# Swaps in a minibinder against a DUF3106 domain-containing protein

The binder covers a mostly helical surface of a DUF3106 domain-containing protein from Gammaproteobacteria, where aromatic side chains lie among many arginines. All structures and outcomes here are computed, with the effect of each swap inferred from a predicted interface rather than measured.

Target sequence: MKYKPFSLRPREIEFNQRRATAFERKQQREAQALPLFADQIREQQHDWETEKERRQSRDDATLLSWRAQQAKLWRKARAMYFALPAQSRAECKRDWERVFRAAWTPTNLIYLVEKYNGIGAQREAKMAEDRRQMEARIRARLEAQPALM

Starting binder, 74 residues: SAVERVARRIRDGGLSADEASEAYQRALFDDEFRDLSSSEPLILLAAVEAVADSDPDATDDDYREIQSIRDQIQ

Folding the sequences together gives this model.
């Protein structure tokens, strides 16, 4: 099964193109059916052509902005991933490989890295506490014994 | 090198365009590639582009993803 990145912007652009086509068909029908209003319909057609060009330029800019954002997110995800301790990184990668048949995206990876960063921090805190408890027990044993030379 | 080995695997793996892009991104999260030079990812990208150019089913979205990878490198 192929993994496809989830993208809202290409689907939104596709939806807007279908709406633009439907509107153009409506204007065509009105021009044929209402010759007494032909000047008004021509003005509407000109306004629509101007708006269509504006929408195309906006959609092109949206796609360019989306690419730049994806590149930034991938760089962020990689930096965060390699900042994880080695055990957390291995667990994160295993979870990623198991889960992401449907959506290999930088946003999902950032979310996973944040999850495993929290688990790693808890694990390190427990190891530090266990060390402190062991050191305290050793110190208590030494202090309970007379100072001998 | 490890980068050239992975690039050869991508070229020769019978992958679709989107599978090749995914293989690129997965390779960048291999510990072996933690410290890649600035030019080494371009070797992998060239392999991905070669796969996409040979894929009769490659879409505009596949080429947009390839451009996103190029932007990620640069």
């Amino acid at each position: 099964m192929k993994y496809k990145p989830f993208s809202l912007r290409p689907r939104e652009i596709e939806f807007n193109q279908r709406r633009a086509t439907a509107f153009e068909r409506k204007q065509q029908r009105e021009a044929q059916a209402l010759p007494l209003f032909a000047d008004q319909i021509r003005e509407q057609q000109h306004d629509w052509e101007t708006e269509k060009e504006r929408r195309q330029s906006r959609d092109d800019a949206t796609l360019l902005s989306w690419r730049a954002q994806q590149a930034k997110l991938w760089r962020k995800a990689r930096a965060m991933y390699f900042a994880l301790p080695a055990q957390s990184r291995a667990e994160c990668k295993r979870d990623w490989e198991r889960v992401f048949r449907a959506a290999w995206t930088p946003t999902n990876l950032i979310y996973l890295v944040e999850k495993y960063n929290g688990i790693g921090a808890q694990r390190e805190a427990k190891m530090a506490e266990d060390r402190r408890q062991m050191e305290a027990r050793i110190r208590a044993r030494l202090e309970a014994q007379p100072a001998l030379m | 090198s490890a980068v050239e080995r992975v690039a050869r695997r991508i070229r020769d793996g019978g992958l679709s365009a989107d599978e090749a892009s995914e293989a690129y991104q997965r390779a960048l999260f291999d510990d072996e590639f933690r410290d890649l030079s600035s030019s080494e990812p371009l070797i992998l990208l060239a392999a991905v582009e070669a796969v996409a150019d040979s894929d009769p089913d490659a879409t505009d979205d596949d080429y947009r993803e390839i451009q996103s990878i190029r932007d990620q490198i640069q």

In the starting model, F29 on binder helix 2 nestles among target W74, A77, R78, Y81 and L109. In the following loop, binder D31 forms a salt bridge with target R89. Binder helix 4 runs along the target from L63 to R75.

## Candidate 1: R26E

Should R26E be adopted, the target is predicted to be held more weakly than by the starting design. R26, on binder helix 2, only grazes target E97, and the glutamate variant cannot be placed on the target with confidence. Repulsion between the two acidic side chains is plausible, but there is no reliable structure to support it. R26 stays.

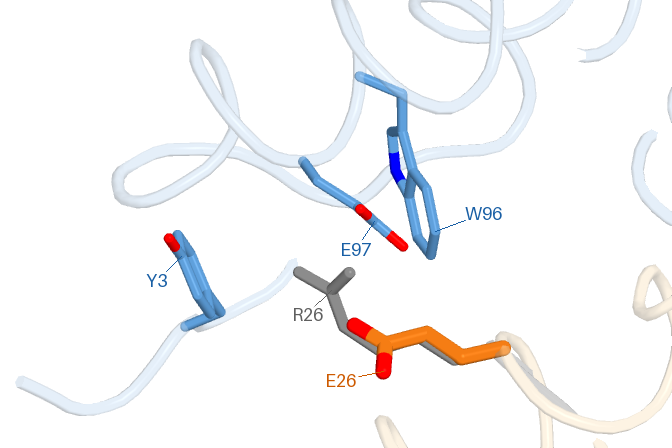
R26E laid onto the earlier design's pose near target Y3, W96 and E97, with the old side chain gray, the new one orange and target residues blue. In every panel, a dashed line is a polar contact in that particular model; only those that persist from model to model count as bonds in the text.

## Candidate 2: S68V

Computed against the starting design, S68V is strongly positive for binding. S68, on binder helix 4, hardly reaches target R67, Q70 and A71, whereas valine rests against W66, R67 and Q70. Its branched, nonpolar side chain probably covers the tryptophan ring and neighbouring side-chain carbons better than a small hydroxyl can. Elsewhere, binder L28 gains packing with target R78, and binder Q25 leaves target W104. This becomes the best design so far.

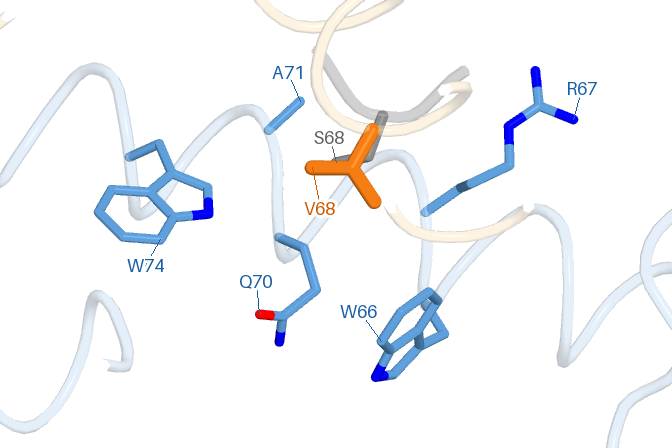
S68V with target W66, R67, Q70, A71 and W74.

## Candidate 3: Q25H

The predicted effect of Q25H on binding is strongly negative. Q25, on binder helix 2, lies against target W74, and histidine touches both W74 and W104. However, the binder moves: its L28 loses packing with target R78, and its F29 loses target A77 and W96. The rigid ring may win its local contact at the expense of the rest of the helix. Q25 is kept.

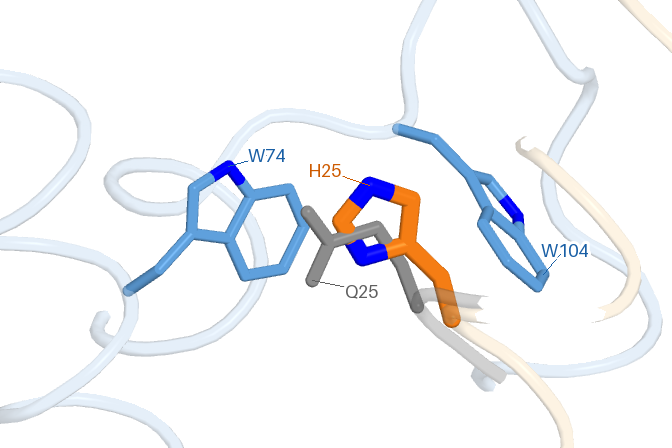
Q25H beside target W74 and W104.

## Candidate 4: L28Q and E49F

The modelled complex with the binder bearing L28Q and E49F is likely looser than with the best design so far. On binder helix 2, Q28 keeps the backbone hydrogen bond to target R78 but loses leucine's packing against it. Position 49, on helix 3, has no stable contact before or after.

Binder D30 gains a salt bridge to target K93, while binder E22 loses target W104 and binder F29 loses target A77 and W96. Reduced nonpolar contact may explain the decline, though neither swap is tested alone. Both are dropped.

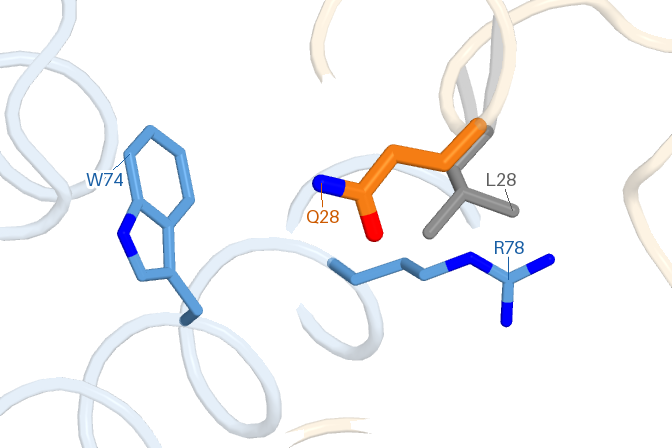
L28Q with target W74 and R78.

## Candidate 5: E22R and F29L

For binding to the target, E22R with F29L is predicted to be beneficial. Both sit on binder helix 2. R22 keeps the contact that glutamate makes with target W104 and adds target R101, despite their like charges. L29 retains target R78, Y81 and L109 but gives up phenylalanine's contacts with W74, A77 and W96.

The binder resettles, bringing its D18 into a salt bridge with target R101 and its R26 against target E97. The smaller leucine may let the helix engage this neighbouring patch, but the credit cannot be divided between the swaps. Both join S68V in the best design so far.

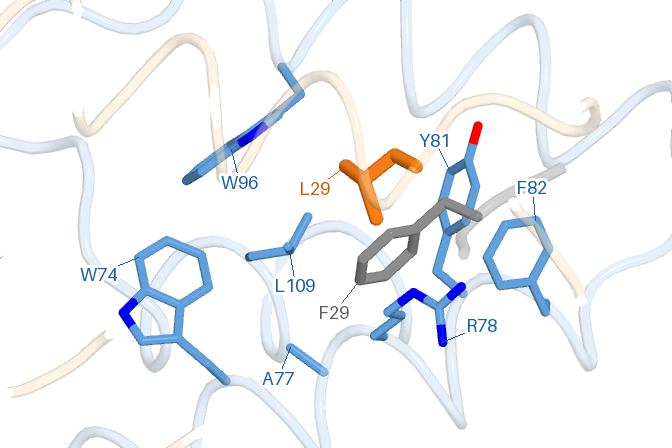
F29L among target W74, A77, R78, Y81, F82, W96 and L109.

## Candidate 6: L29K

The L29K swap severely compromises predicted affinity for the target. Binder L29 sits against target R78, Y81 and L109, and with lysine no trustworthy bound arrangement emerges. A likely reason is the cost of burying a positive charge in a largely nonpolar site beside an arginine. L29 stays.

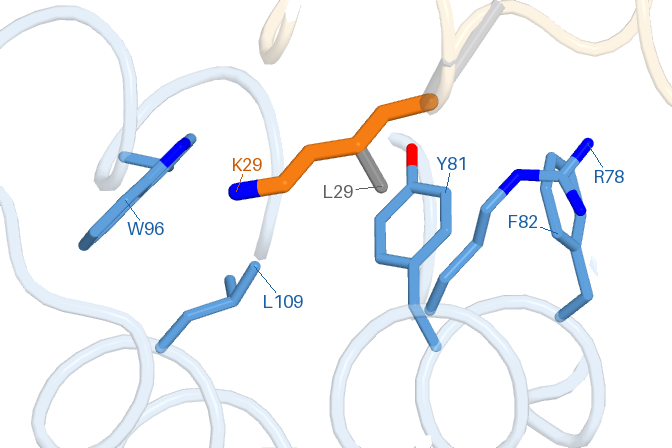
L29K laid onto the earlier design's pose, with target R78, Y81, F82, W96 and L109.

## Candidate 7: L29M and Q72Y

Should L29M and Q72Y be adopted, the target is expected to be held far more weakly. Binder M29 keeps target Y81 and L109 but trades R78 for W96. On binder helix 4, Y72 keeps target W74 and the backbone hydrogen bond to R75, while its packing moves from A71 to R75.

The binder slides, and its D18 and R22 lose their side-chain contacts with target R101, although R22 gains a hydrogen bond to that residue's backbone. Either the longer methionine or the bulkier tyrosine could be responsible. Neither is kept.

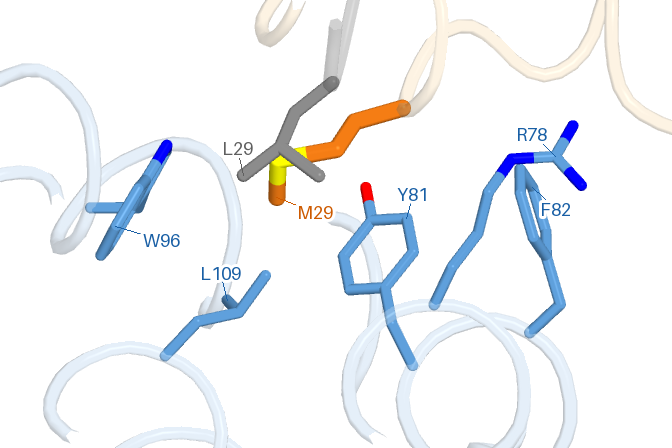
L29M with target R78, Y81, F82, W96 and L109.

## Candidate 8: R64Y

Computed against the best design so far, R64Y is strongly negative for binding. R64, on binder helix 4, lies along target L63 and W66. Tyrosine instead meets target R11 and E14, and the displaced binder loses the contacts of its R22 with target R101 and its Q25 with target W74. Arginine's flexible chain probably fits where a stiff ring cannot. R64 remains.

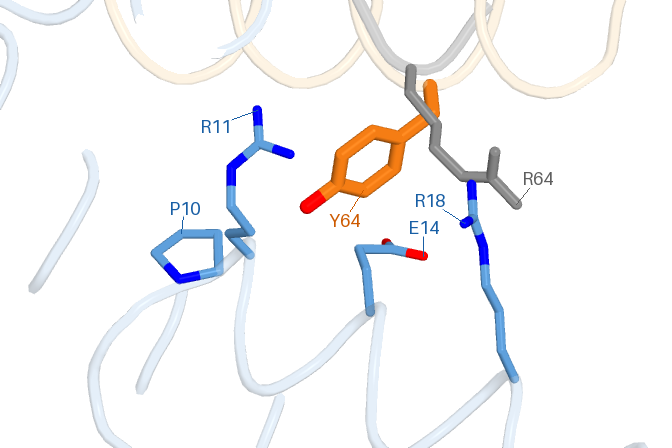
R64Y with the old binder laid onto the new pose, near target P10, R11, E14 and R18.

## Candidate 9: Y63K and I66F

The modelled effect of Y63K with I66F on binding is strongly negative. Y63, on binder helix 4, rests on target R9, R11 and E12, while lysine finds no lasting partner. Position 66, on the same helix, has none in either form, and the binder docks in a different way. Replacing a ring with a positive charge near arginines is a plausible cause, though the larger F66 could also disturb the binder's own packing. Both swaps are discarded.

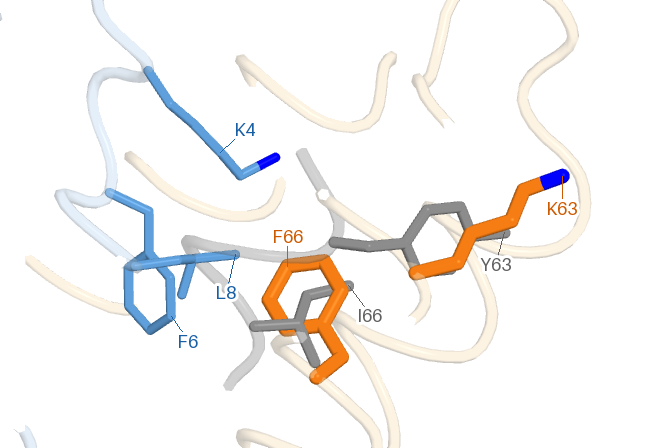
Y63K and I66F with the old binder laid onto the new pose, near target K4, F6 and L8.

## Candidate 10: R22Q and D31L

With R22Q and D31L, the predicted complex is likely much looser than with the best design so far. Binder Q22 still touches target W104 but no longer R101, and leucine in the binder loop cannot replace D31's salt bridge to target R89. As the binder moves, its L36 reaches target R78, but its L29 leaves that residue and its D18 leaves target R101. Lost charge pairing at both ends of helix 2 may be the cost, with each swap's share unknown. Neither is carried forward.

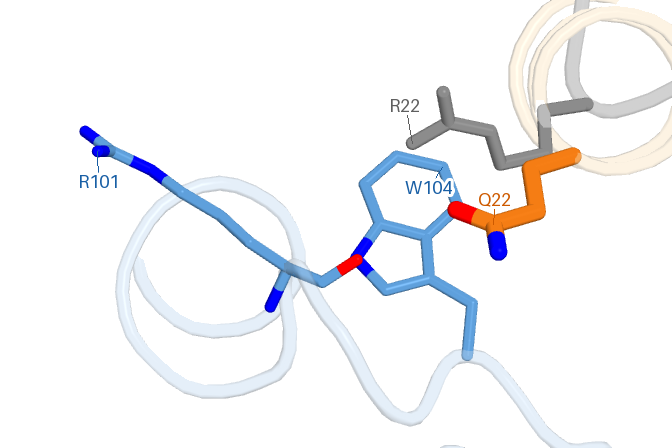
R22Q beside target R101 and W104.

## Candidate 11: D18N and L28I

For predicted binding, D18N with L28I is essentially inconsequential. On binder helix 2, N18 still lies against target R101, without the salt bridge. I28 preserves both leucine's packing and its backbone hydrogen bond with target R78, as suits a similar nonpolar side chain. A change in position also breaks the salt bridges from binder E49 and D53 to target R9, suggesting that these charge pairs are dispensable here. The best design so far is unchanged.

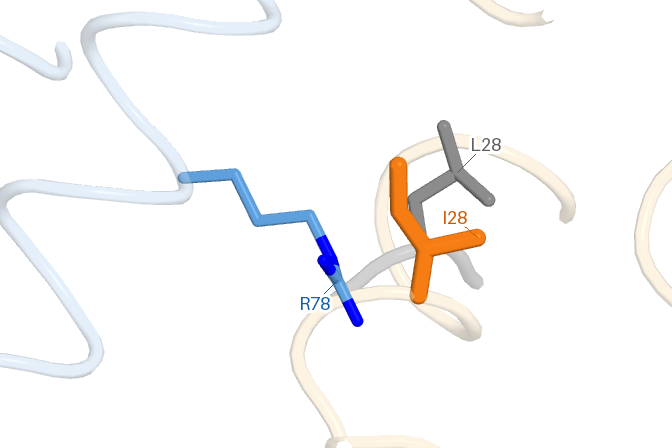
L28I beside target R78.

## Candidate 12: Y63W

The Y63W swap sharply compromises computed affinity. Tryptophan on binder helix 4 holds none of tyrosine's contacts with target R9, R11 and E12. The binder shifts, and its D18 and R22 lose packing with target R101. Being aromatic is apparently not enough: the site may need tyrosine's size or its hydroxyl. Y63 stays.

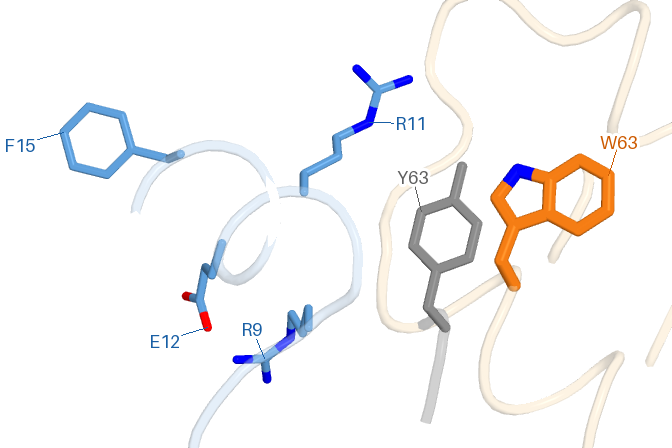
Y63W with target R9, R11, E12 and F15.

## Candidate 13: L28D and E65M

Should L28D and E65M be adopted, the target is predicted to be held more weakly. Binder D28 keeps the backbone hydrogen bond to target R78 and exchanges packing for a salt bridge. On binder helix 4, E65 only brushes target W66, whereas methionine reaches R101 and W104.

The binder repositions and gains hydrogen bonds to target K93, E97 and V99, but its R22 leaves target R101 and its Q25 leaves target W74. The new contacts seem not to repay the lost packing, though neither swap can be blamed alone. Both are dropped.

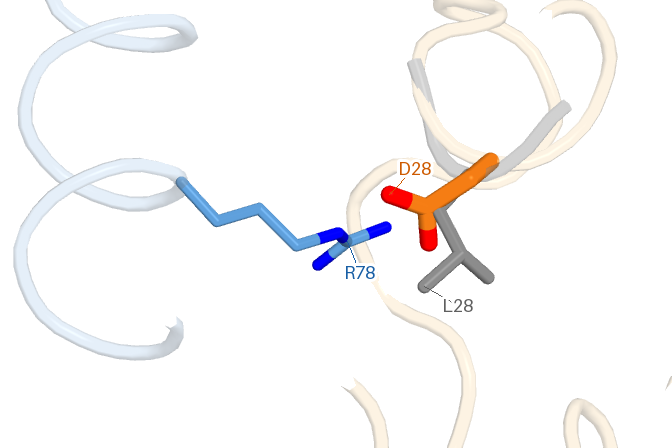
L28D beside target R78.

## Candidate 14: E19D and D55F

Computed against the best design so far, E19D with D55F is strongly negative for binding. Position 19, on binder helix 2, has no persistent contact either way. Binder D55, in the loop after helix 3, makes a backbone hydrogen bond to target R11 that F55 lacks. Contacts rearrange elsewhere: binder L28 replaces Q25 on target W74, and binder L29 moves from target R78 to W96. Aspartate often stabilizes turns, so its loss may reshape the loop, but a role for E19D cannot be excluded. Neither is kept.

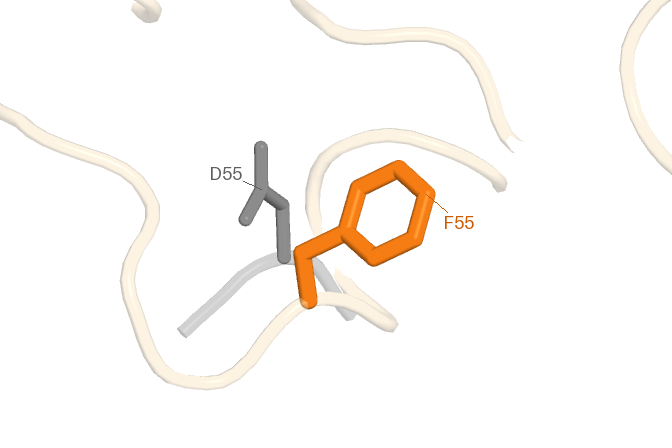
D55F with the old binder laid onto the new pose and no target residue close enough to draw.

## Candidate 15: A52I

The expected effect of A52I on binding is strongly negative. A52, on binder helix 3, hydrogen-bonds through its backbone to target R11, while isoleucine makes no stable contact. The binder gains contacts with target Y81 and K93, but its R22 loses target R101 and its Q25 loses target W74. The branched side chain may keep the backbone from approaching closely. A52 remains.

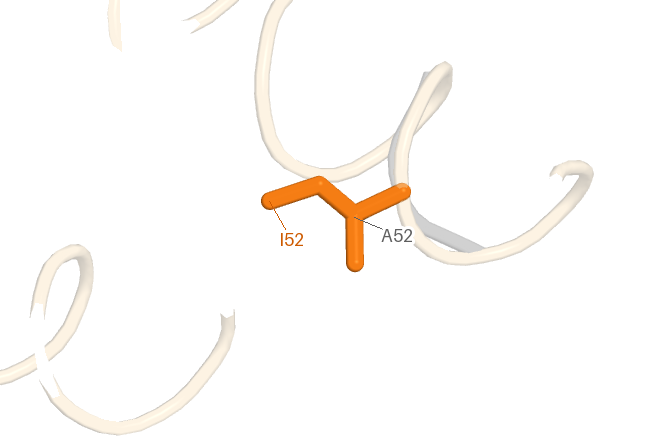
A52I with the old binder laid onto the new pose and no target residue near enough to show.

## Candidate 16: Q67E

The modelled complex bearing Q67E is likely about as tight as with the best design so far. On binder helix 4, glutamate keeps glutamine's packing against target R67 and adds a salt bridge to it. As the binder adjusts, its V68 gains target A71, while its R26 loses target E97 and its E49 loses target R9. The gains and losses may cancel. Q67 stays.

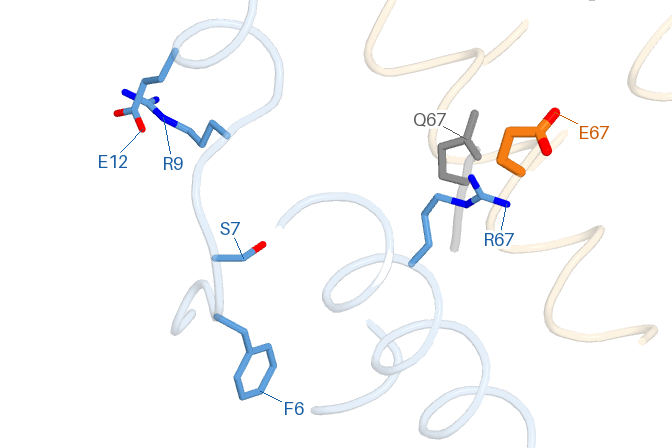
Q67E with target F6, S7, R9, E12 and R67.

## The design with E22R, F29L and S68V

Candidate 5 is the overall best. Its interface is modelled with confidence, and it is predicted to bind far better than the start.

Final sequence: SAVERVARRIRDGGLSADEASRAYQRALLDDEFRDLSSSEPLILLAAVEAVADSDPDATDDDYREIQVIRDQIQ

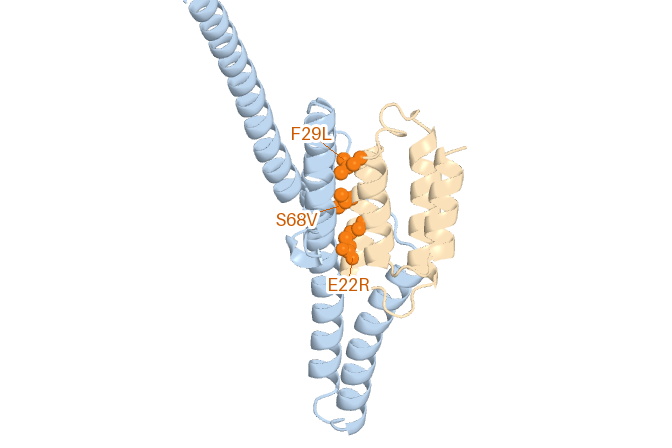
The whole final complex, with the target pale blue, the binder pale orange and the side chains from E22R, F29L and S68V as orange spheres.

## What this target wants from a binder

On binder helix 4, the predictions favor a compact nonpolar side chain at position 68, against target W66, R67 and Q70. Valine there is the only gain traced to a single swap. Nearby, they favor a flexible arginine at 64 along target L63 and W66, and tyrosine at 63 against target R9, R11 and E12.

On binder helix 2, they favor leucine at 29 against target R78, Y81 and L109, together with arginine at 22 against target R101 and W104. Glutamine is preferred to histidine at 25, and paired swaps suggest an aliphatic residue at 28. Elsewhere in the binder, they support a small residue at 52 and, less certainly, aspartates at loop positions 31 and 55.

The predictions disfavor lysine at binder position 29, glutamate at 26, and bulkier or stiffer replacements at 52, 63 and 64. Although the target is rich in arginine, candidates that add an acidic partner at binder position 28 or 67 show no predicted gain. Close packing that keeps helices 2 and 4 seated together appears to matter more than an extra salt bridge.